# Side-chain changes in a minibinder against an L,D-TPase catalytic domain

A surface that mixes aromatic rings with charged and polar groups poses a double problem: a binder must cover the rings while finding partners for any polar atoms it shields from water. The site studied here, on an L,D-TPase catalytic domain-containing protein from Actinomycetes, was such a surface. None of the binders was made or assayed, so all structures and binding effects are predictions.

Target sequence, possibly one domain of the protein: MRPGDKSGQVRELQARLRQIAWFNAAPTGQYGSVTTSAVKGFQGKRGLPKTGTVDEVTWQRLLNMTTEPTHAQLYAPAPGALDAPDPRCMTGRVLCISKTSNSLRWMSDGKVLSSMDVRFGAAATPTREGTHYIYNKVRDDWSRLYNSPMPFAMYFDGGQAVHYSADFAARGYNGASHGCVNVRDRAKIAALFDAVAIGTKVVIYR

Starting binder, 73 residues with three helices: DEEEFERLLRRAARRARRRLGFDRPLSPEDEEEIREQARRLLKEYRKNRDLFPFGEEEFLQKVVEQYLWHKFF

This is the structural model for those sequences.
């Protein structure tokens, strides 16, 4: 597959790249510049030549990291449509976290200062909804459960924190946390960590 | 003072253990680590007291819950 192609296989390519967050638009079946950039990004991360074309090696690597797309995934709308913030997010400085739109919005008196994608806990270890308060911040934390770094951890309830996740950056929504709120944009959460103070309100809602 | 802190931390620890269903004994090393974290974080809590809708015991409960969760869950 290459730039200019139009097919059902191009739609599958786009949907699979979206599963692992390299493609950030609606699958169209048309191999345009957004698809080319997504393929180059994927190739670079995997140590492949950054050709922007999908050869056998690139395709097999992508298949091994993704699942067969559902019809809903093949025809999904563009990502990034945000729901209305919960009323509790509209006053003061708030981490406004929606399970409906899988988003965290850093807000001040109803104004969105920053927005980022998030992933939540599995059904067995759900991220706890409600109003919480940041009570601890750890810049370079560690997960004993996953034996991995938890950069920029901002704790809001028991062992649950907002933190950067390399797994979420790599796997997208093809996975879950053990209850923490995972962020995949490292630069955004690094800035957020510097802005968030102990006592900051956190609202987690559906 | 120190004696009051210890009483408060003991109450918070009992509540944290109940909430998590954690009924194993803790090593002296774990208890000392919890105590050290609790003292440090309580200073930050006191600087920001007006932002929290709960008192020191509930704050310390969250500190103990974090330690137990990360080490044993």

Below, residues numbered above 100 belong to the target and all others to the binder. The site combined strand residues, including Y133, Y135, Y155 and D157, with neighboring loops. Each mutant was built on, and compared with, the working design, meaning the best one found up to that point.

## 1. Q66->D and F73->V

The mutant combining Q66->D in helix 3 with F73->V at the C-terminus underperformed in silico by a wide margin. Q66 had hydrogen-bonded to target Y135 and N136 and rested against Y155, whereas F73 had only grazed L145 and H178. The mutant could not be placed reliably on the target. The richer contacts of Q66 made it the likelier cause, but this pair could not separate the effects. Both changes were dropped.

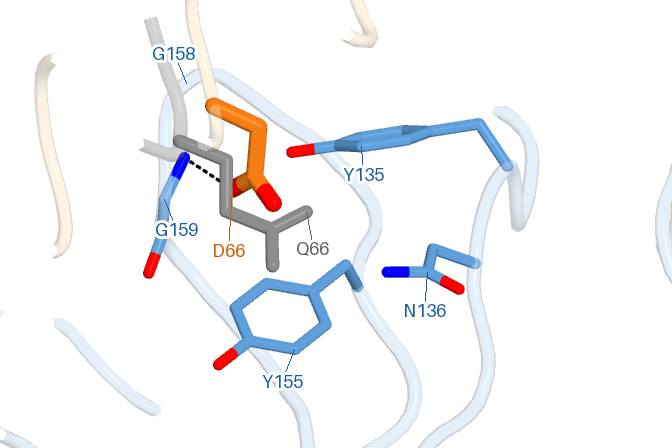
Q66->D near target Y135, N136 and Y155, with the old side chain in gray, the new one in orange and target residues in blue. Here and below, any dashes link polar atoms that lie close in one sampled model; the text goes by what most predictions agree on, which may be fewer bonds.

## 2. R19->K

R19->K, in helix 1, left predicted binding essentially unchanged. The arginine had formed a salt bridge with target D157 while lying near the like-charged R128; the lysine made no lasting contact. Elsewhere, H70 gained a hydrogen bond to D141, while the K62 salt bridge to D157 and the contacts of F52 and Q66 with Y135 were lost. Relief of repulsion and the new bond may have offset the losses. R19 was retained.

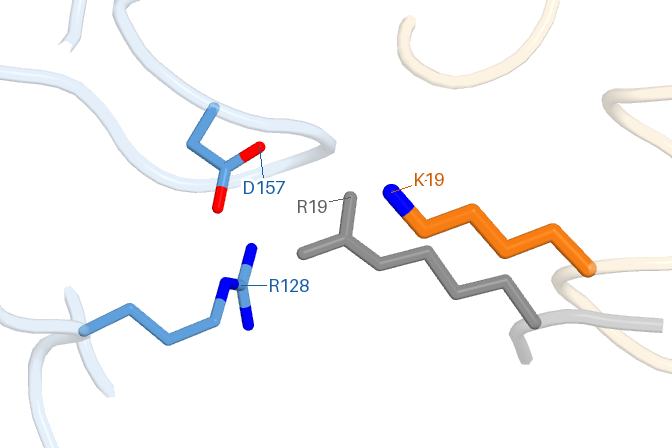
R19->K with target R128 and D157.

## 3. F73->M

With F73->M, the mutant outperformed the working design in silico. The flexible methionine brushed only target L145, where the ring had brushed H178 as well. Nearby, H70 gained a backbone-to-backbone hydrogen bond with R144 but lost its bond to Y155, and W69 lost contact with H178. Since methionine added no contact itself, the benefit may have come from letting the end of helix 3 settle against the target loop. This mutant became the working design.

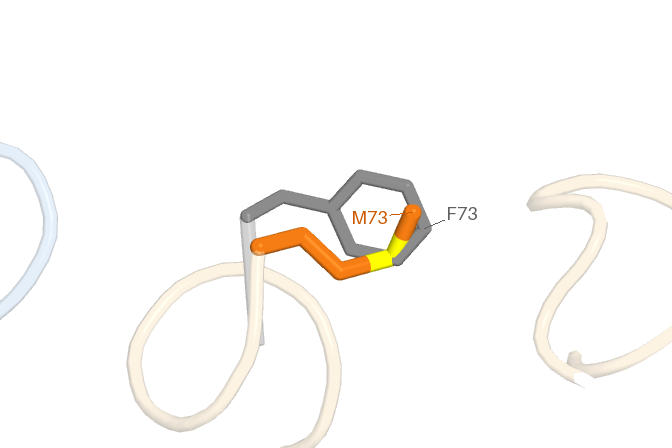
F73->M, with no target residue close enough to be drawn.

## 4. E44->V

In helix 2, E44->V was predicted to diminish binding. Valine sat against target I198, which glutamate had hardly reached, and H70 recovered its hydrogen bond to Y155. These apparent gains did not explain the result. One possibility was a cost within the binder, since β-branched valine suits a helix less well than glutamate. E44 stayed.

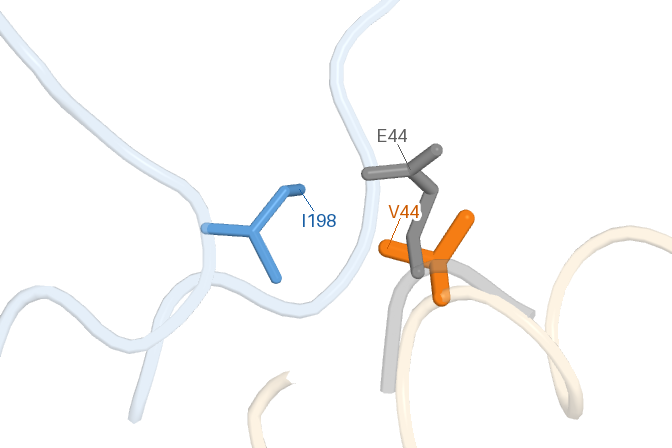
E44->V beside target I198.

## 5. P53->A

A steep loss of predicted binding followed P53->A, in the loop between helices 2 and 3. Proline had lain against the ring of target Y133, and the alanine mutant gave no dependable model of the complex. Proline both offers a nonpolar face and restricts the backbone, so its removal may also have unsettled F52, which reached Y133, Y135, I198 and G199. The change was rejected.

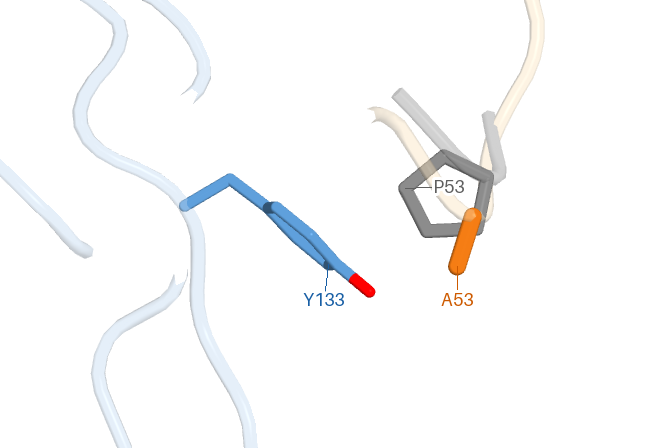
P53->A beside target Y133.

## 6. Q66->L

The Q66->L mutant strongly underperformed in silico, and its position on the target was uncertain. Leucine could in principle have covered Y155, but it could not replace the hydrogen bonds from glutamine to Y135 and N136. A purely nonpolar side chain here probably left polar target groups without partners. Q66 was kept.

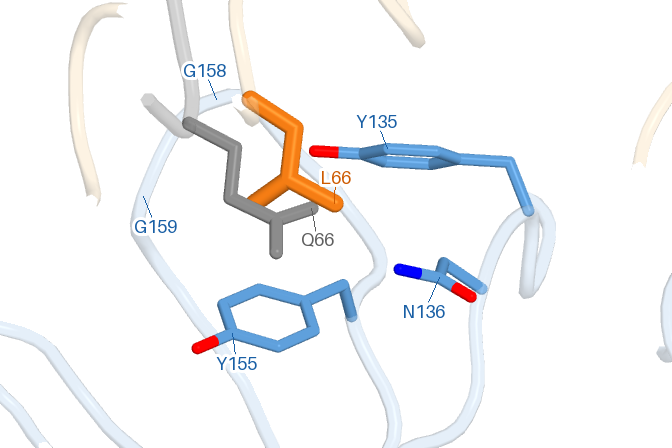
Q66->L among target Y135, N136 and Y155.

## 7. Q66->D

Made alone, Q66->D was predicted to diminish binding severely. Aspartate still hydrogen-bonded to target Y135, lay against Y135 and Y155, and added a bond to the G159 backbone. However, the bond to N136 disappeared, as did the backbone bond from K62 to Y135. Shorter reach and a negative charge at a site containing D141 and D157 were plausible causes. The change was discarded; it might also have sufficed to explain mutant 1, although the background now carried M73.

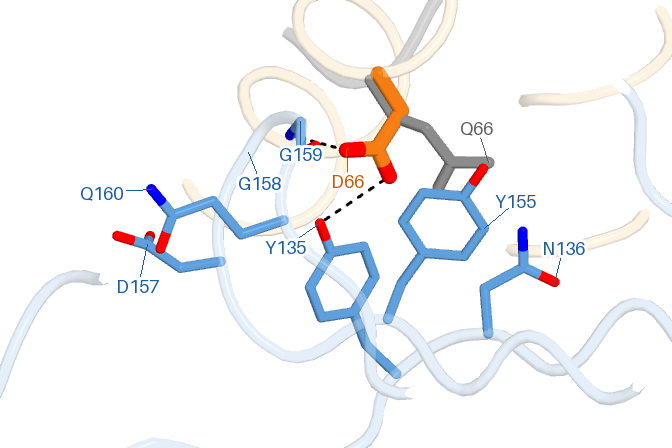
Q66->D with target Y135, N136, Y155, D157 and G159.

## 8. L41->V and P53->V

Pairing L41->V in helix 2 with P53->V in the following loop produced a large drop in predicted binding. L41 had contacted target N136 and P53 had contacted Y133, but no trustworthy arrangement emerged for the mutant. Losing the proline was a plausible cause, given mutant 5, although the effect of the shorter side chain at 41 remained unknown. Neither change was carried forward.

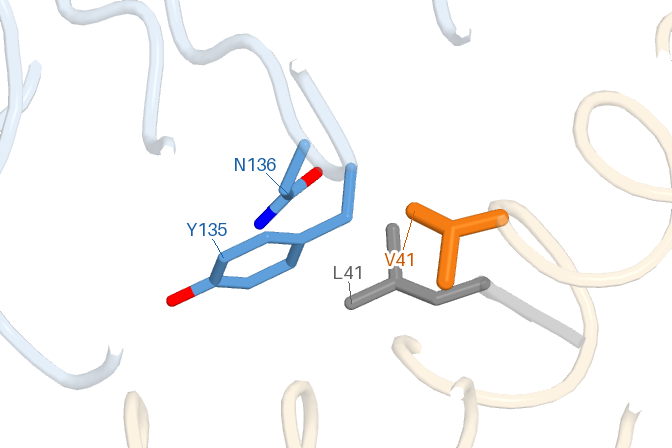
L41->V near target Y135 and N136.

## 9. Q66->T

Q66->T fell far below the working design in silico and yielded no reliable complex. Threonine can form hydrogen bonds, but its hydroxyl sits close to the backbone and probably could not stand in for the glutamine amide at target Y135 and N136. Polarity alone therefore seemed insufficient, and the change was set aside.

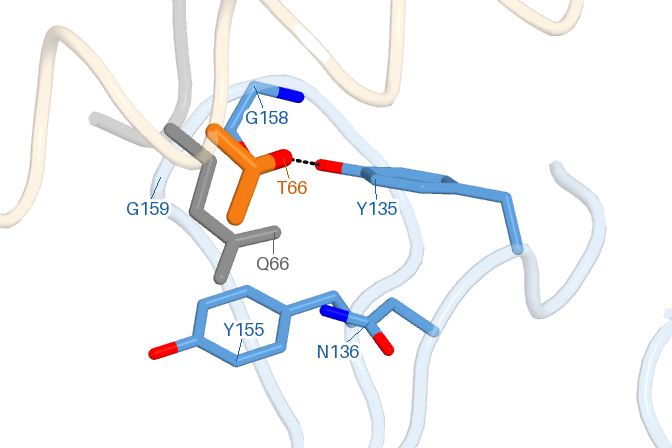
Q66->T near target Y135, N136 and Y155.

## 10. E65->I

The helix 3 change E65->I underperformed in silico. Isoleucine preserved the contact with target G158 and removed a negative charge from beside D157, yet the R19 salt bridge to D157 and the F52 contact with I134 were lost. Glutamate may have helped position nearby basic side chains or stabilize the helix, although the contacts did not establish this. E65 remained.

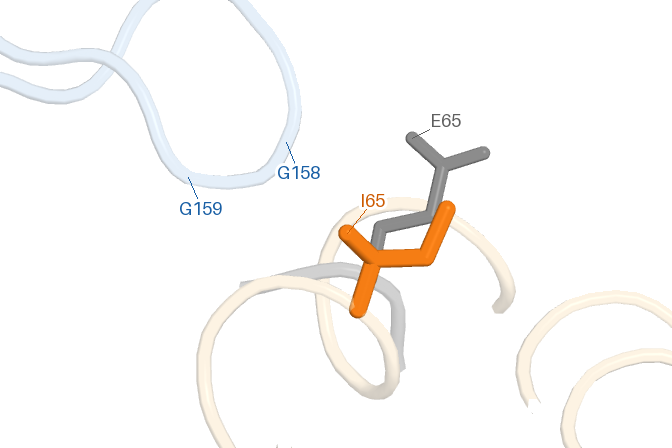
E65->I beside target G158 and G159.

## 11. Q66->H

Predicted binding was greatly diminished by Q66->H. Histidine hydrogen-bonded to target Y135 and lay against Y135 and Y155, but the bond to N136 was gone. R19 moved away from R128 and D157 and F52 left I134, while E44 and N48 made new contacts with I198. These scattered shifts suggested that the rigid ring was accommodated only by displacing the binder. The working design was unchanged.

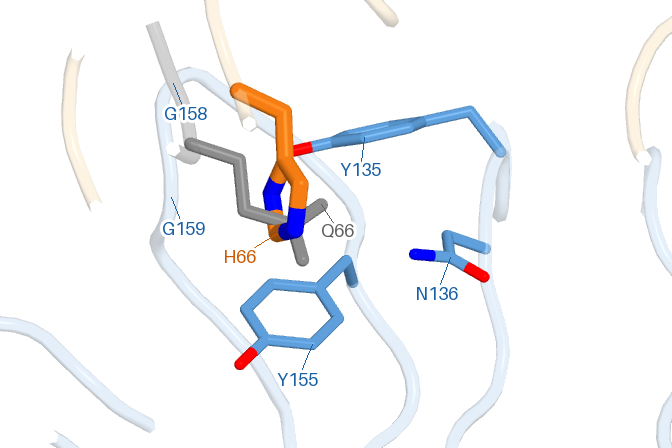
Q66->H among target Y135, N136 and Y155.

## 12. V63->K

The mutant carrying V63->K in helix 3 underperformed markedly in silico. Valine had made only marginal contact with target Y135, yet with lysine the binding mode could not be predicted with confidence. A long, charged side chain may have crowded the packing around Y135 or disturbed the binder's own fold. V63 was preserved.

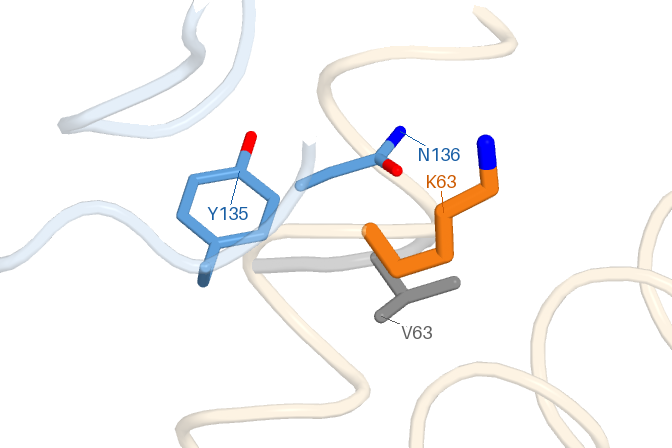
V63->K near target Y135 and N136.

## 13. K62->H

K62->H, also in helix 3, was predicted to boost binding. Histidine kept the backbone hydrogen bond and side-chain contact with target Y135. In place of the lysine salt bridge, it lay against D157 and hydrogen-bonded to both that residue and the G158 backbone. K71 also ceased to sit near the like-charged R144. A compact ring with directional bonds apparently suited this spot better than a mobile charge, and the mutant became the working design.

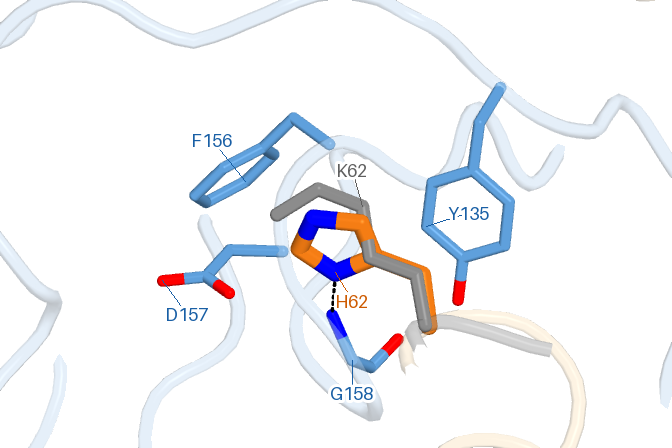
K62->H with target Y135, D157 and G158.

## 14. Q66->K and K71->R

Together, the helix 3 changes Q66->K and K71->R outperformed the working design in silico. K66 gave up the hydrogen bonds to target Y135 and N136, stayed against Y155 and formed a salt bridge with D141. R71 lost the backbone bond that K71 had made to R144 and lay near its positive charge, while W69 gained a hydrogen bond to Y146.

The new salt bridge was an attractive explanation, since lysine, like glutamine and unlike the earlier replacements, carries a polar tip on a long, flexible chain. Neither change was tried alone, however, so the gain belonged to the pair. Both were carried forward.

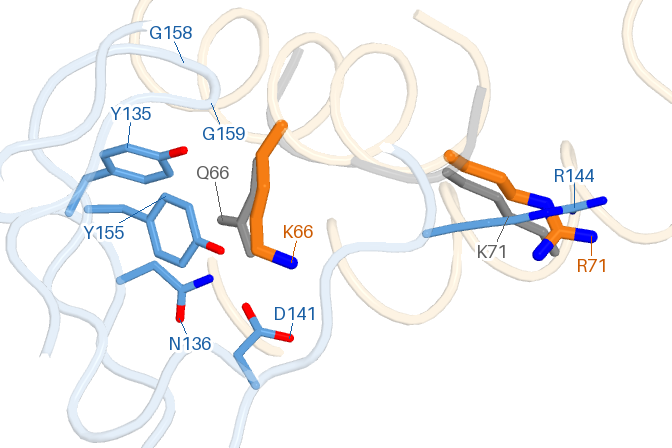
Q66->K and K71->R, with target Y135, N136, D141, R144 and Y155.

## 15. L51->N

L51->N, in helix 2, performed on a par with the working design in silico. Asparagine kept the contact with target G199 and added a hydrogen bond to the I198 backbone. That bond may merely have repaid the cost of taking the amide out of water. L51 was left in place.

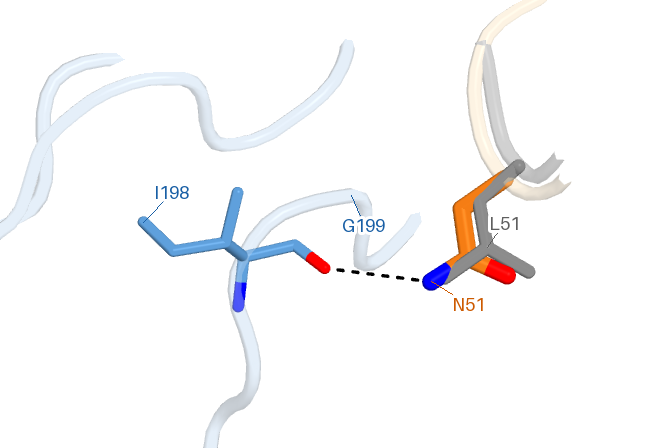
L51->N beside target I198 and G199.

## The final design

Mutant 14 was the best overall, carrying K62->H, Q66->K, K71->R and F73->M. Its interface was modelled with confidence, and it far outperformed the starting binder in silico.

Final sequence: DEEEFERLLRRAARRARRRLGFDRPLSPEDEEEIREQARRLLKEYRKNRDLFPFGEEEFLQHVVEKYLWHRFM

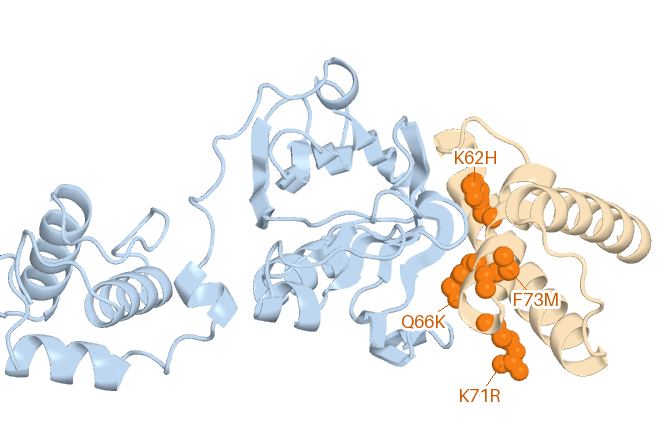
The final complex, with the target in pale blue, the binder in pale orange and side chains that differ from the start as orange spheres.

## What the predictions favor at this site

The predictions favored nonpolar cover for the target's strand tyrosines: F52 and P53 at Y133, and F52, F59 and a compact V63 at Y135. Along the polar side, they favored histidine at 62, bonding to D157 and G158, and a long, flexible, polar-tipped residue at 66, either glutamine or, alongside R71, a lysine reaching D141. W69 and H70, never varied, engaged the R144 to Y146 loop and G159, with H70 also contacting S143, M150 and Y155. Methionine was preferred to phenylalanine at the terminus, while 19 and 51 tolerated the substitutions tried.

The predictions argued against removing P53, placing lysine at 63, using short, acidic, nonpolar or ring side chains at 66, and exchanging the glutamates at 44 and 65 for β-branched hydrophobic residues.